# Side-chain replacements in a minibinder against a bacterial pseudouridylate synthase

A phenylalanine following a pair of prolines marked the binding site on the target, a bacterial pseudouridylate synthase. It sat in a loop, and neighbouring loops, a helix and short stretches of strand completed the site. The starting design was a 63-residue minibinder with three helices. All complexes were modelled, and the binding outcomes were predicted from them rather than measured.

Target sequence: MTIDYLHPQEEFLRTLDIKTLLPQQPPFVMVGKLTFFDARKAITETLVSAENIFTNAGTFSASGLIENIAQTCAVRIGYVNQYVLQRGIQIGFIGAIRNLDIYRLAKVGERITTIVEVMEEVFGMTLAKAQVVCDEEVLVTAEMKIAVKEEERK

Starting binder: SITFKELVEDFKEVILKFWEREKRENGADVSFLEFVEYLYENYGKKAAVFQKLFIELIKELSQ

Here is the predicted structure of the unmutated complex.
Amino acid sequence: MTIDYLHPQEEFLRTLDIKTLLPQQPPFVMVGKLTFFDARKAITETLVSAENIFTNAGTFSASGLIENIAQTCAVRIGYVNQYVLQRGIQIGFIGAIRNLDIYRLAKVGERITTIVEVMEEVFGMTLAKAQVVCDEEVLVTAEMKIAVKEEERK
Amino acid sequence: SITFKELVEDFKEVILKFWEREKRENGADVSFLEFVEYLYENYGKKAAVFQKLFIELIKELSQ
């Protein structure tokens, strides 16, 4: 069976351990599963757990939600590096957030879908738009500026 | 909408709660600043937004 890594099936993506696509490690991993990838977009699905250190009194914190967005961007980069370019994870992810609107926070037991889409790439920087959705309700919208630092390959 | 300062305060409250839990459950005997520096050095340097939040929190606590 041949997998088209540029246009992967959701079933393949769901088999991937998200921790292998990120430089972060527990307890600072804020994303669950990669469920969609293409040249401009990635989507993650995350169950909000009471065990997450950014859950307080049944609510996933604002800083946790913003990091979930940033880590979704990082997962896309990690997937490209590992499966498309077939390199190791490249470290050094610098993000800036602008036009951030939080309409509500996610609650324990909710499954959030985080969608990031590349809008523009200029001067080694990527501009992406993002939204976090739960049951068709938009929780967060934001724009991200992303830079990836190269690290020694293996 | 939320400002960066408000986000730093939200982050601080989360890390305070984590610190208190680590003291209670695992016998951590470090100041809050030391705990924040430990998390930054071991986890936060590689994080995207968390890196900025850690840096700002450390600045605040070190004054």
């Amino acid at each position: 069976m041949t997998i088209d890594y540029l246009h992967p099936q959701e079933e393949f993506l769901r088999t991937l351990d998200i921790k292998t696509l990120l430089p972060q490690q527990p307890p600072f991993v804020m994303v669950g599963k990669l469920t969609f990838f293409d040249a401009r977009k990635a989507i993650t699905e995350t169950l909000v757990s009471a065990e997450n250190i950014f859950t307080n009194a049944g609510t996933f914190s604002a800083s946790g939600l913003i990091e979930n967005i940033a880590q979704t961007c990082a997962v896309r980069i990690g997937y490209v590096n590992q499966y498309v370019l077939q390199r190791g994870i490249q470290i050094g992810f610098i993000g800036a957030i602008r036009n951030l609107d939080i309409y509500r926070l996610a609650k324990v037991g909710e499954r959030i879908t985080t969608i990031v889409e590349v809008m523009e790439e200029v001067f080694g920087m990527t501009l992406a738009k993002a939204q976090v959705v739960c049951d068709e309700e938009v929780l967060v919208t934001a724009e991200m500026k992303i830079a990836v630092k190269e690290e020694e390959r293996k | 909408s939320i400002t960066f300062k408000e986000l730093v305060e939200d982050f601080k409250e989360v890390i305070l709660k984590f610190w208190e839990r680590e003291k209670r459950e695992n016998g951590a005997d470090v100041s809050f600043l030391e705990f924040v520096e430990y998390l930054y050095e071991n986890y936060g340097k590689k994080a995207a937004v968390f890196q900025k939040l850690f840096i700002e929190l450390i600045k605040e606590l070190s004054q």

## 1. F50D

Binder F50, in helix 3, rested against target F28, M30 and F54 and made a backbone hydrogen bond to E67. The predicted change in binding for F50D was a decrease, so the starting design remained the current lead. Aspartate kept the hydrogen bond but lost the hydrophobic contacts and brought a negative charge close to target E67. Both effects probably contributed.

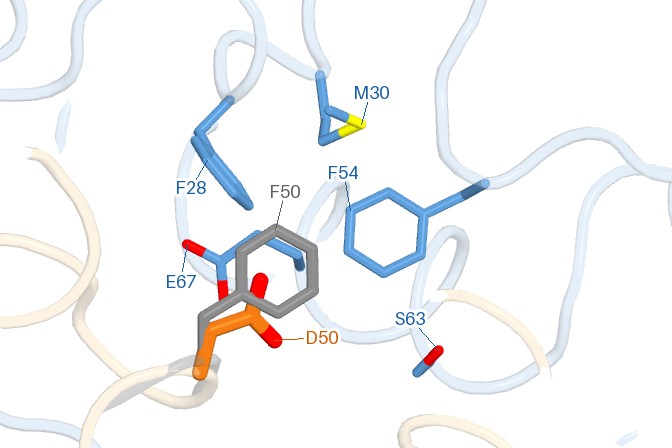
F50D near target F28, M30, F54 and E67, with the old side chain gray, the new one orange and target residues blue. Throughout, dashed lines are the polar contacts of just the one model drawn; some don't hold up in repeat predictions, and the text doesn't count them.

## 2. V14N

Binder V14, in helix 1, lay against target F54. Following V14N, the modelled complex showed improved binding, and this candidate became the current lead. Asparagine retained that contact and added a hydrogen bond to target S61, while binder I15 also settled against target F54. The position appeared to suit a compact side chain able to pair with a hydroxyl.

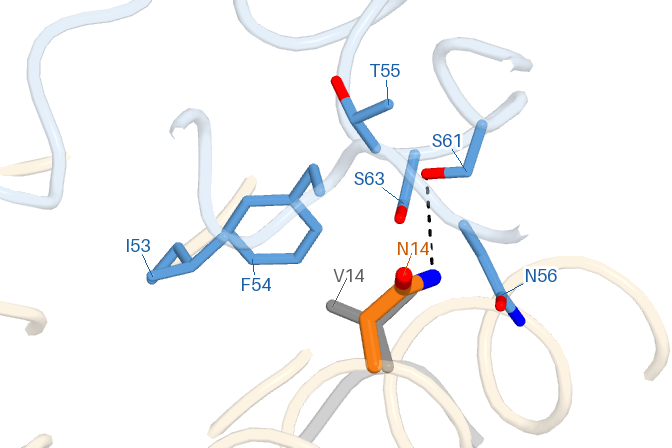
V14N beside target F54, N56 and S61.

## 3. I2H

Binder I2, in the N-terminal loop, contacted target L100. With I2H, predicted binding stayed about level, and the replacement was not kept. Histidine only grazed L100, and binder L7 lost contact with target S63, but hydrogen bonds appeared elsewhere to target N56, E67 and K149. These shifts may have offset one another.

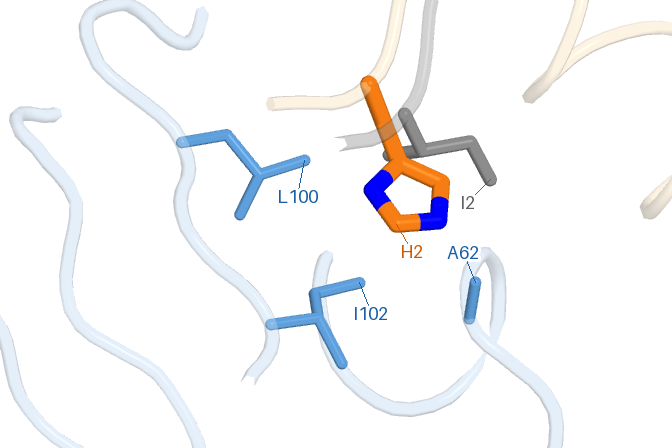
I2H near target A62, L100 and I102.

## 4. Y43P

Binder Y43, in helix 2, lay across target Q25, P27 and F28. The binder with Y43P was expected to bind far less avidly than the current lead and was dropped. Proline kept only a glancing contact with F28. Loss of the broad aromatic surface was the likely cause, and proline may also have disturbed the helix.

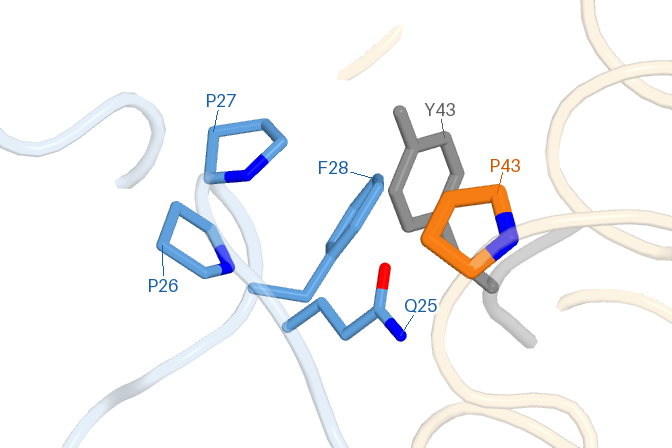
Y43P beside target Q25, P26, P27 and F28.

## 5. D10F

Binder D10, in helix 1, touched target A62 and hydrogen-bonded to S61 and to both the side chain and backbone of S63. Predicted binding under D10F was severely impaired, and aspartate was retained. The candidate could not be placed reliably on the target, leaving its contacts unknown. A phenyl ring cannot replace those hydrogen bonds, which plausibly explained the loss.

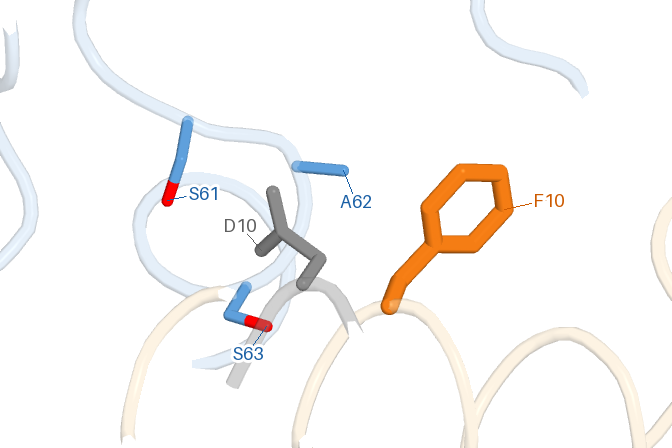
D10F with target S61, A62 and S63.

## 6. F18V

Binder F18, in helix 1, bridged target P27 and I53. With F18V, the complex was predicted to form far less readily, and the current lead stood. Valine reached I53 but not P27, suggesting that it was too short to span the two target loops.

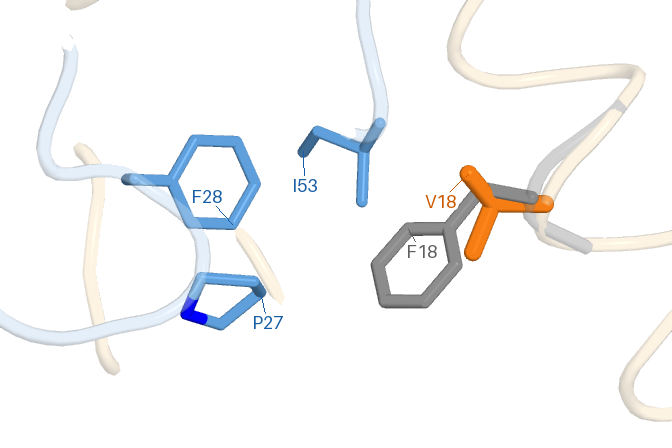
F18V near target P27, F28 and I53.

## 7. F18L

F18L exchanged the same binder ring, between target P27 and I53, for a longer aliphatic side chain than valine. The computed change was a decrease in binding, and phenylalanine stayed. Leucine also held only I53, although binder N14 and A48 gained hydrogen bonds to target N56 and E67, respectively. Hydrophobicity without the ring's reach was apparently insufficient.

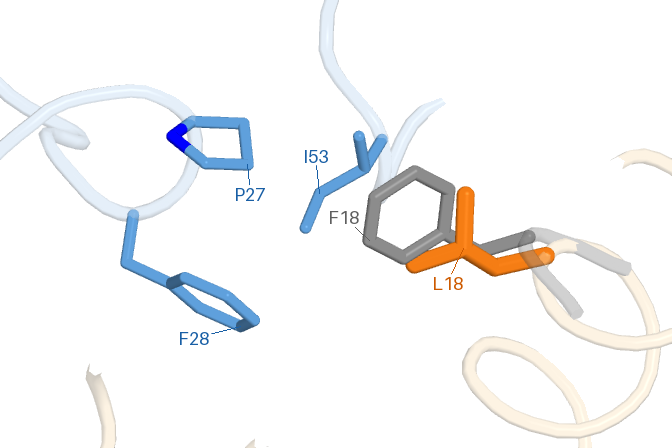
F18L near target P27, F28 and I53.

## 8. K46G

Binder K46, at the end of helix 2, touched target P23 and made a backbone hydrogen bond to Q24. Following K46G, the modelled complex showed essentially unchanged binding, and the replacement was not adopted. The P23 contact vanished, the backbone bond survived, and binder N42 gained a backbone bond to target Q25. The lysine side chain seemed dispensable.

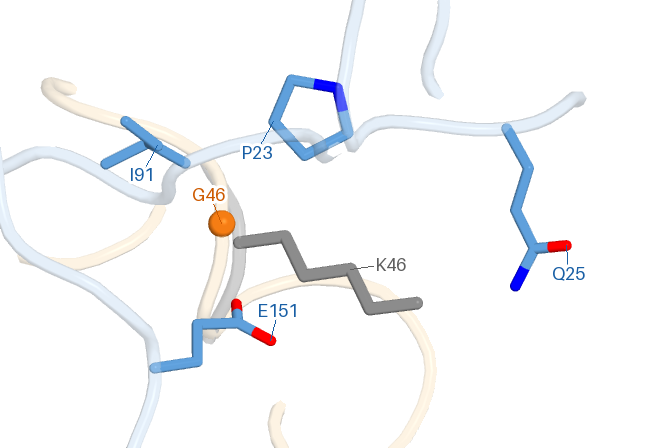
K46G with target P23, Q25, I91 and E151.

## 9. K17Q

Binder K17, in helix 1, leaned on target N56. When K17Q was made, predicted binding held steady, leaving the current lead in place. Glutamine kept that contact and hydrogen-bonded to the backbone of target T55. Any benefit may have been cancelled as binder I15 lost its contact with target F28 and binder Y43 its contact with target Q25.

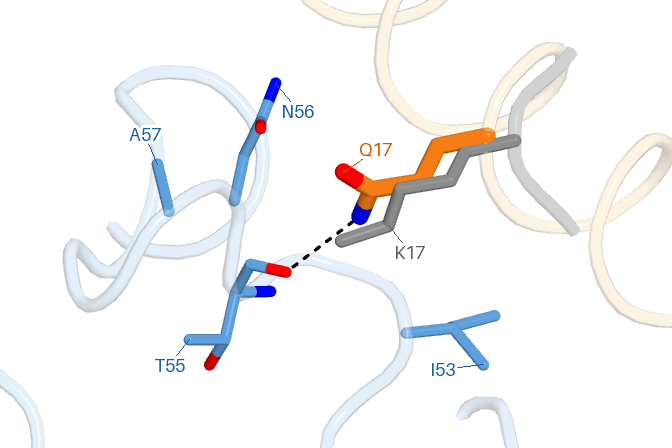
K17Q beside target T55 and N56.

## 10. K46V

K46V again replaced the binder lysine that met target P23 and Q24. This candidate was expected to bind about as avidly as the current lead and was set aside. Valine contacted both residues and preserved the backbone bond, while binder I15 lost contact with target F28. Together with the glycine result, this suggested that side-chain identity mattered little here.

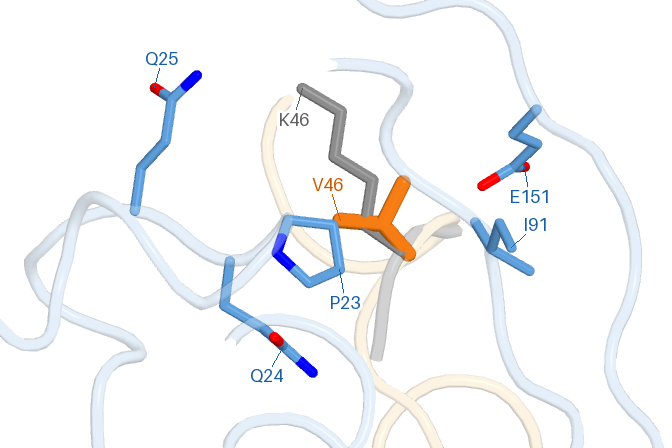
K46V with target P23, Q24 and Q25.

## 11. S1H

Binder S1, at the N terminus, only brushed target L100 and D101. Computed binding under S1H was impaired, so serine was kept. Histidine hydrogen-bonded to D101, and binder I2 gained contact with target I102. These added contacts did not explain the decline.

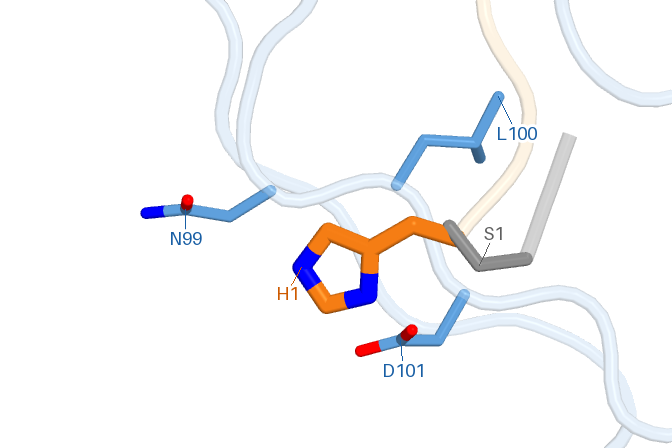
S1H near target N99, L100 and D101.

## 12. L7W

Binder L7, in helix 1, nestled against target A62, S63 and I66. With L7W, the complex was expected to form much less readily, and the candidate was discarded. Tryptophan touched target I66 and I97 but left A62 and S63. Despite new hydrogen bonds elsewhere, binder D10 lost its bond to target S61, and binder I15 and Y43 lost contacts. The bulky indole probably shifted the binder's seating.

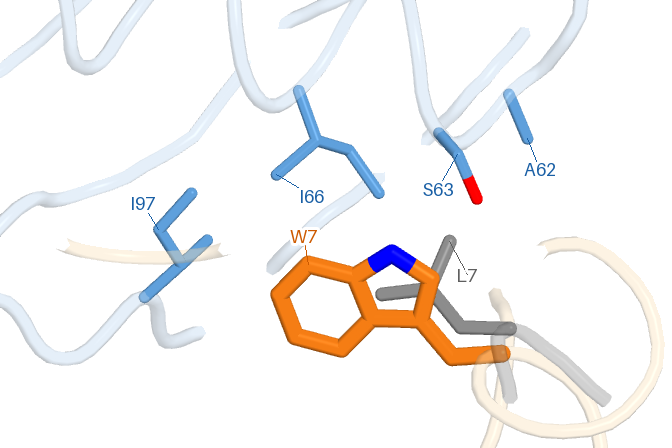
L7W among target A62, S63, I66 and I97.

## 13. A47S

Binder A47, in the loop between helices 2 and 3, made only faint contact with target Q24 and E67. The predicted change in binding for A47S was an increase, and the current lead became V14N+A47S. Serine hydrogen-bonded to both target residues. Its hydroxyl apparently engaged nearby polar groups while adding little bulk.

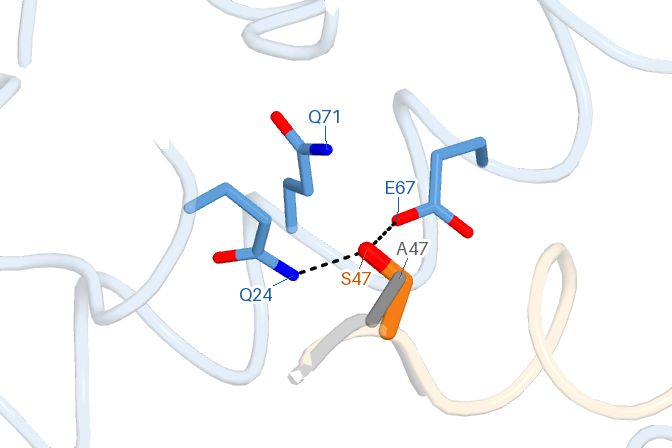
A47S beside target Q24, E67 and Q71.

## 14. K52L

In the current lead, binder K52 of helix 3 just skimmed target G95. Following K52L, the complex showed little change in predicted binding, and lysine remained. Leucine rested on target I94, while binder F50 lost contact with target S63, possibly an even exchange.

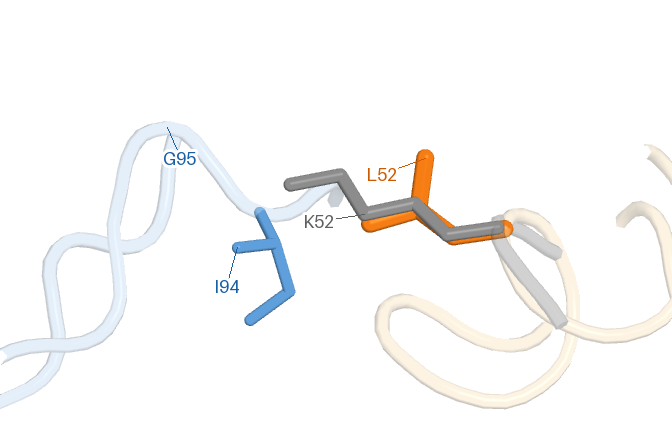
K52L near target I94 and G95.

## 15. S31T

Binder S31, in a loop, had no persistent contact with the target. With S31T, computed binding stayed about where it was, and the replacement was not carried forward. Threonine likewise failed to engage the target, which probably explained the neutral result.

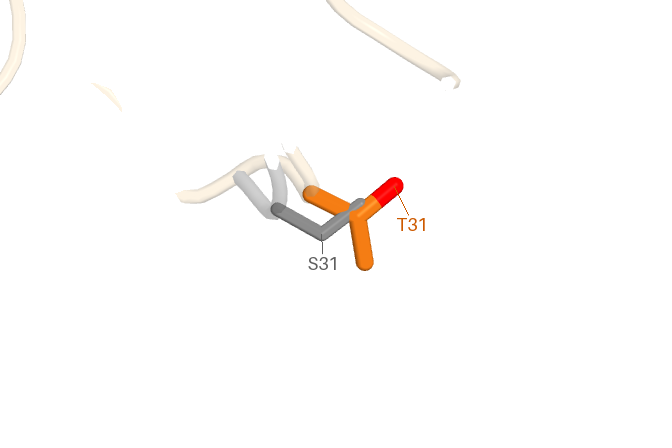
S31T, with no target residue close enough to be drawn.

## 16. E13K

Binder E13, in helix 1, also lacked a stable target partner. The binder with E13K was predicted to bind about as avidly as the current lead, which was retained. Lysine found no partner either, suggesting that charge mattered little here. Binder S47 lost its hydrogen bond to target Q24 without evident cost.

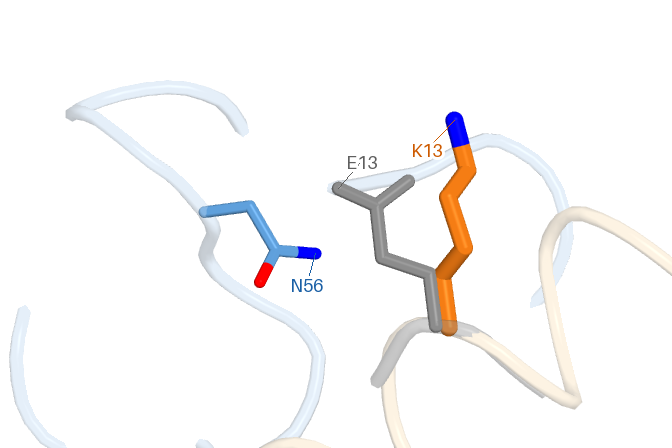
E13K with target N56.

## 17. F18V

F18V was repeated on the lead carrying S47, where binder F18 touched target P27, F28 and I53. Predicted binding was impaired, though less sharply than in candidate 6, and phenylalanine was kept. Valine again contacted only I53, supporting the inference that the ring was needed to bridge the loops.

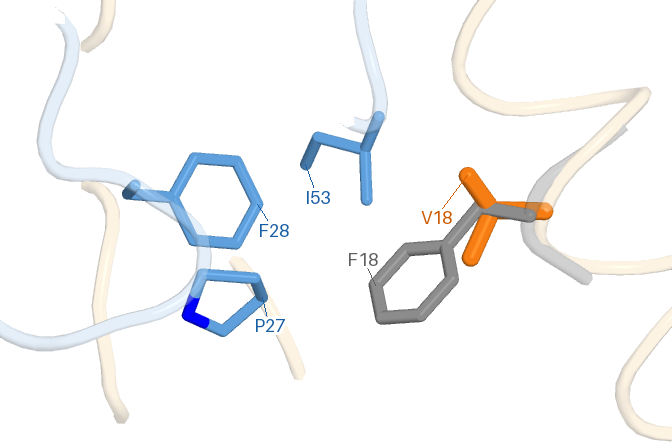
F18V beside target P27, F28 and I53.

## 18. N14L

Binder N14, in helix 1, lay against target F54 and hydrogen-bonded to S61. With N14L, the complex was predicted to form far less readily, so asparagine stayed. Leucine touched both residues but lacked the hydrogen bond. Binder D10 also lost its links to target S61 and A62, and binder I15 its contact with target F28. A nonpolar side chain larger than the original valine probably crowded the polar network around S61.

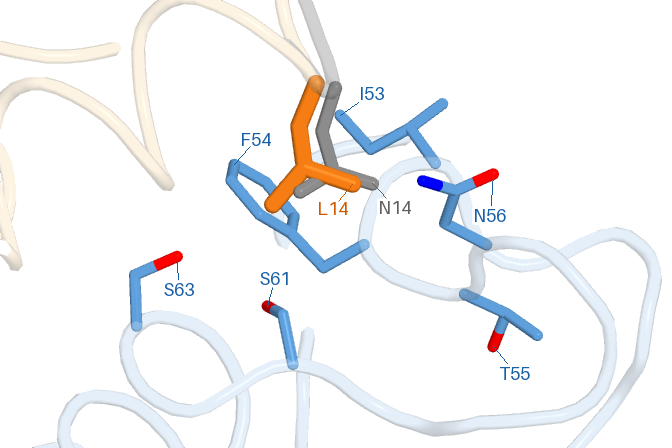
N14L beside target F54, S61 and S63.

## 19. L53A

Binder L53, in helix 3, had only marginal contact with target S63. The computed change in binding for L53A was a decrease, and leucine was retained. Alanine made no lasting target contact. The binder's N terminus gained contacts with target L100, D101 and I102, but binder L7 lost target S63, and binder D10 lost target S61 and A62. Leucine may therefore have helped to position helix 1.

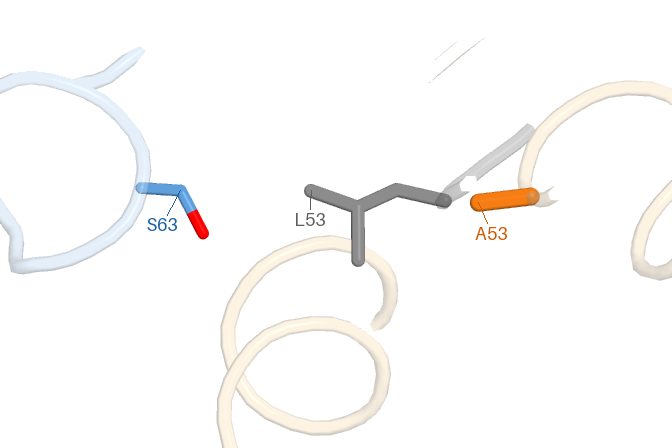
L53A near target S63.

## The final design and what the target favors

The best design was V14N+A47S. It was predicted to bind far better than the starting binder, and its interface was modelled with confidence.

Final binder: SITFKELVEDFKENILKFWEREKRENGADVSFLEFVEYLYENYGKKSAVFQKLFIELIKELSQ

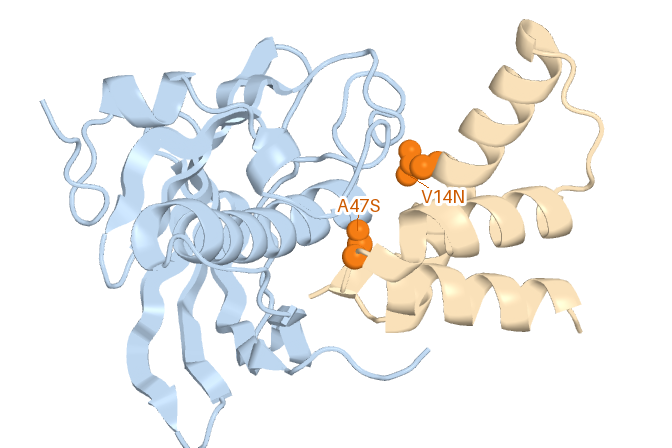
The final complex, with the target pale blue, the binder pale orange and the replaced side chains N14 and S47 as orange spheres.

The predictions favored aromatic side chains over the target's hydrophobic loops: binder F18 across target P27, F28 and I53, binder Y43 along target Q25, P27 and F28, and binder F50 against target F28, M30 and F54. Binder F11, I15, L39 and F54 added to this packing but were not varied. At the polar parts of the site, the models favored short hydrogen-bonding side chains: binder D10 at target S61 and S63, binder N14 at target S61, and binder S47 at target Q24 and E67. Leucine was preferred to tryptophan at binder position 7 and to alanine at 53, apparently because it kept helix 1 seated.

The predictions argued against removing the aromatic rings, placing an acid at binder position 50 beside target E67, or putting large nonpolar groups at 10 or 14. Binder positions 2, 13, 17, 31, 46 and 52 tolerated the replacements tried, without gain. An extra hydrogen bond was not sufficient in itself, as K17Q and S1H showed. Predicted binding improved where a small polar side chain reached a nearby partner and left the surrounding packing intact.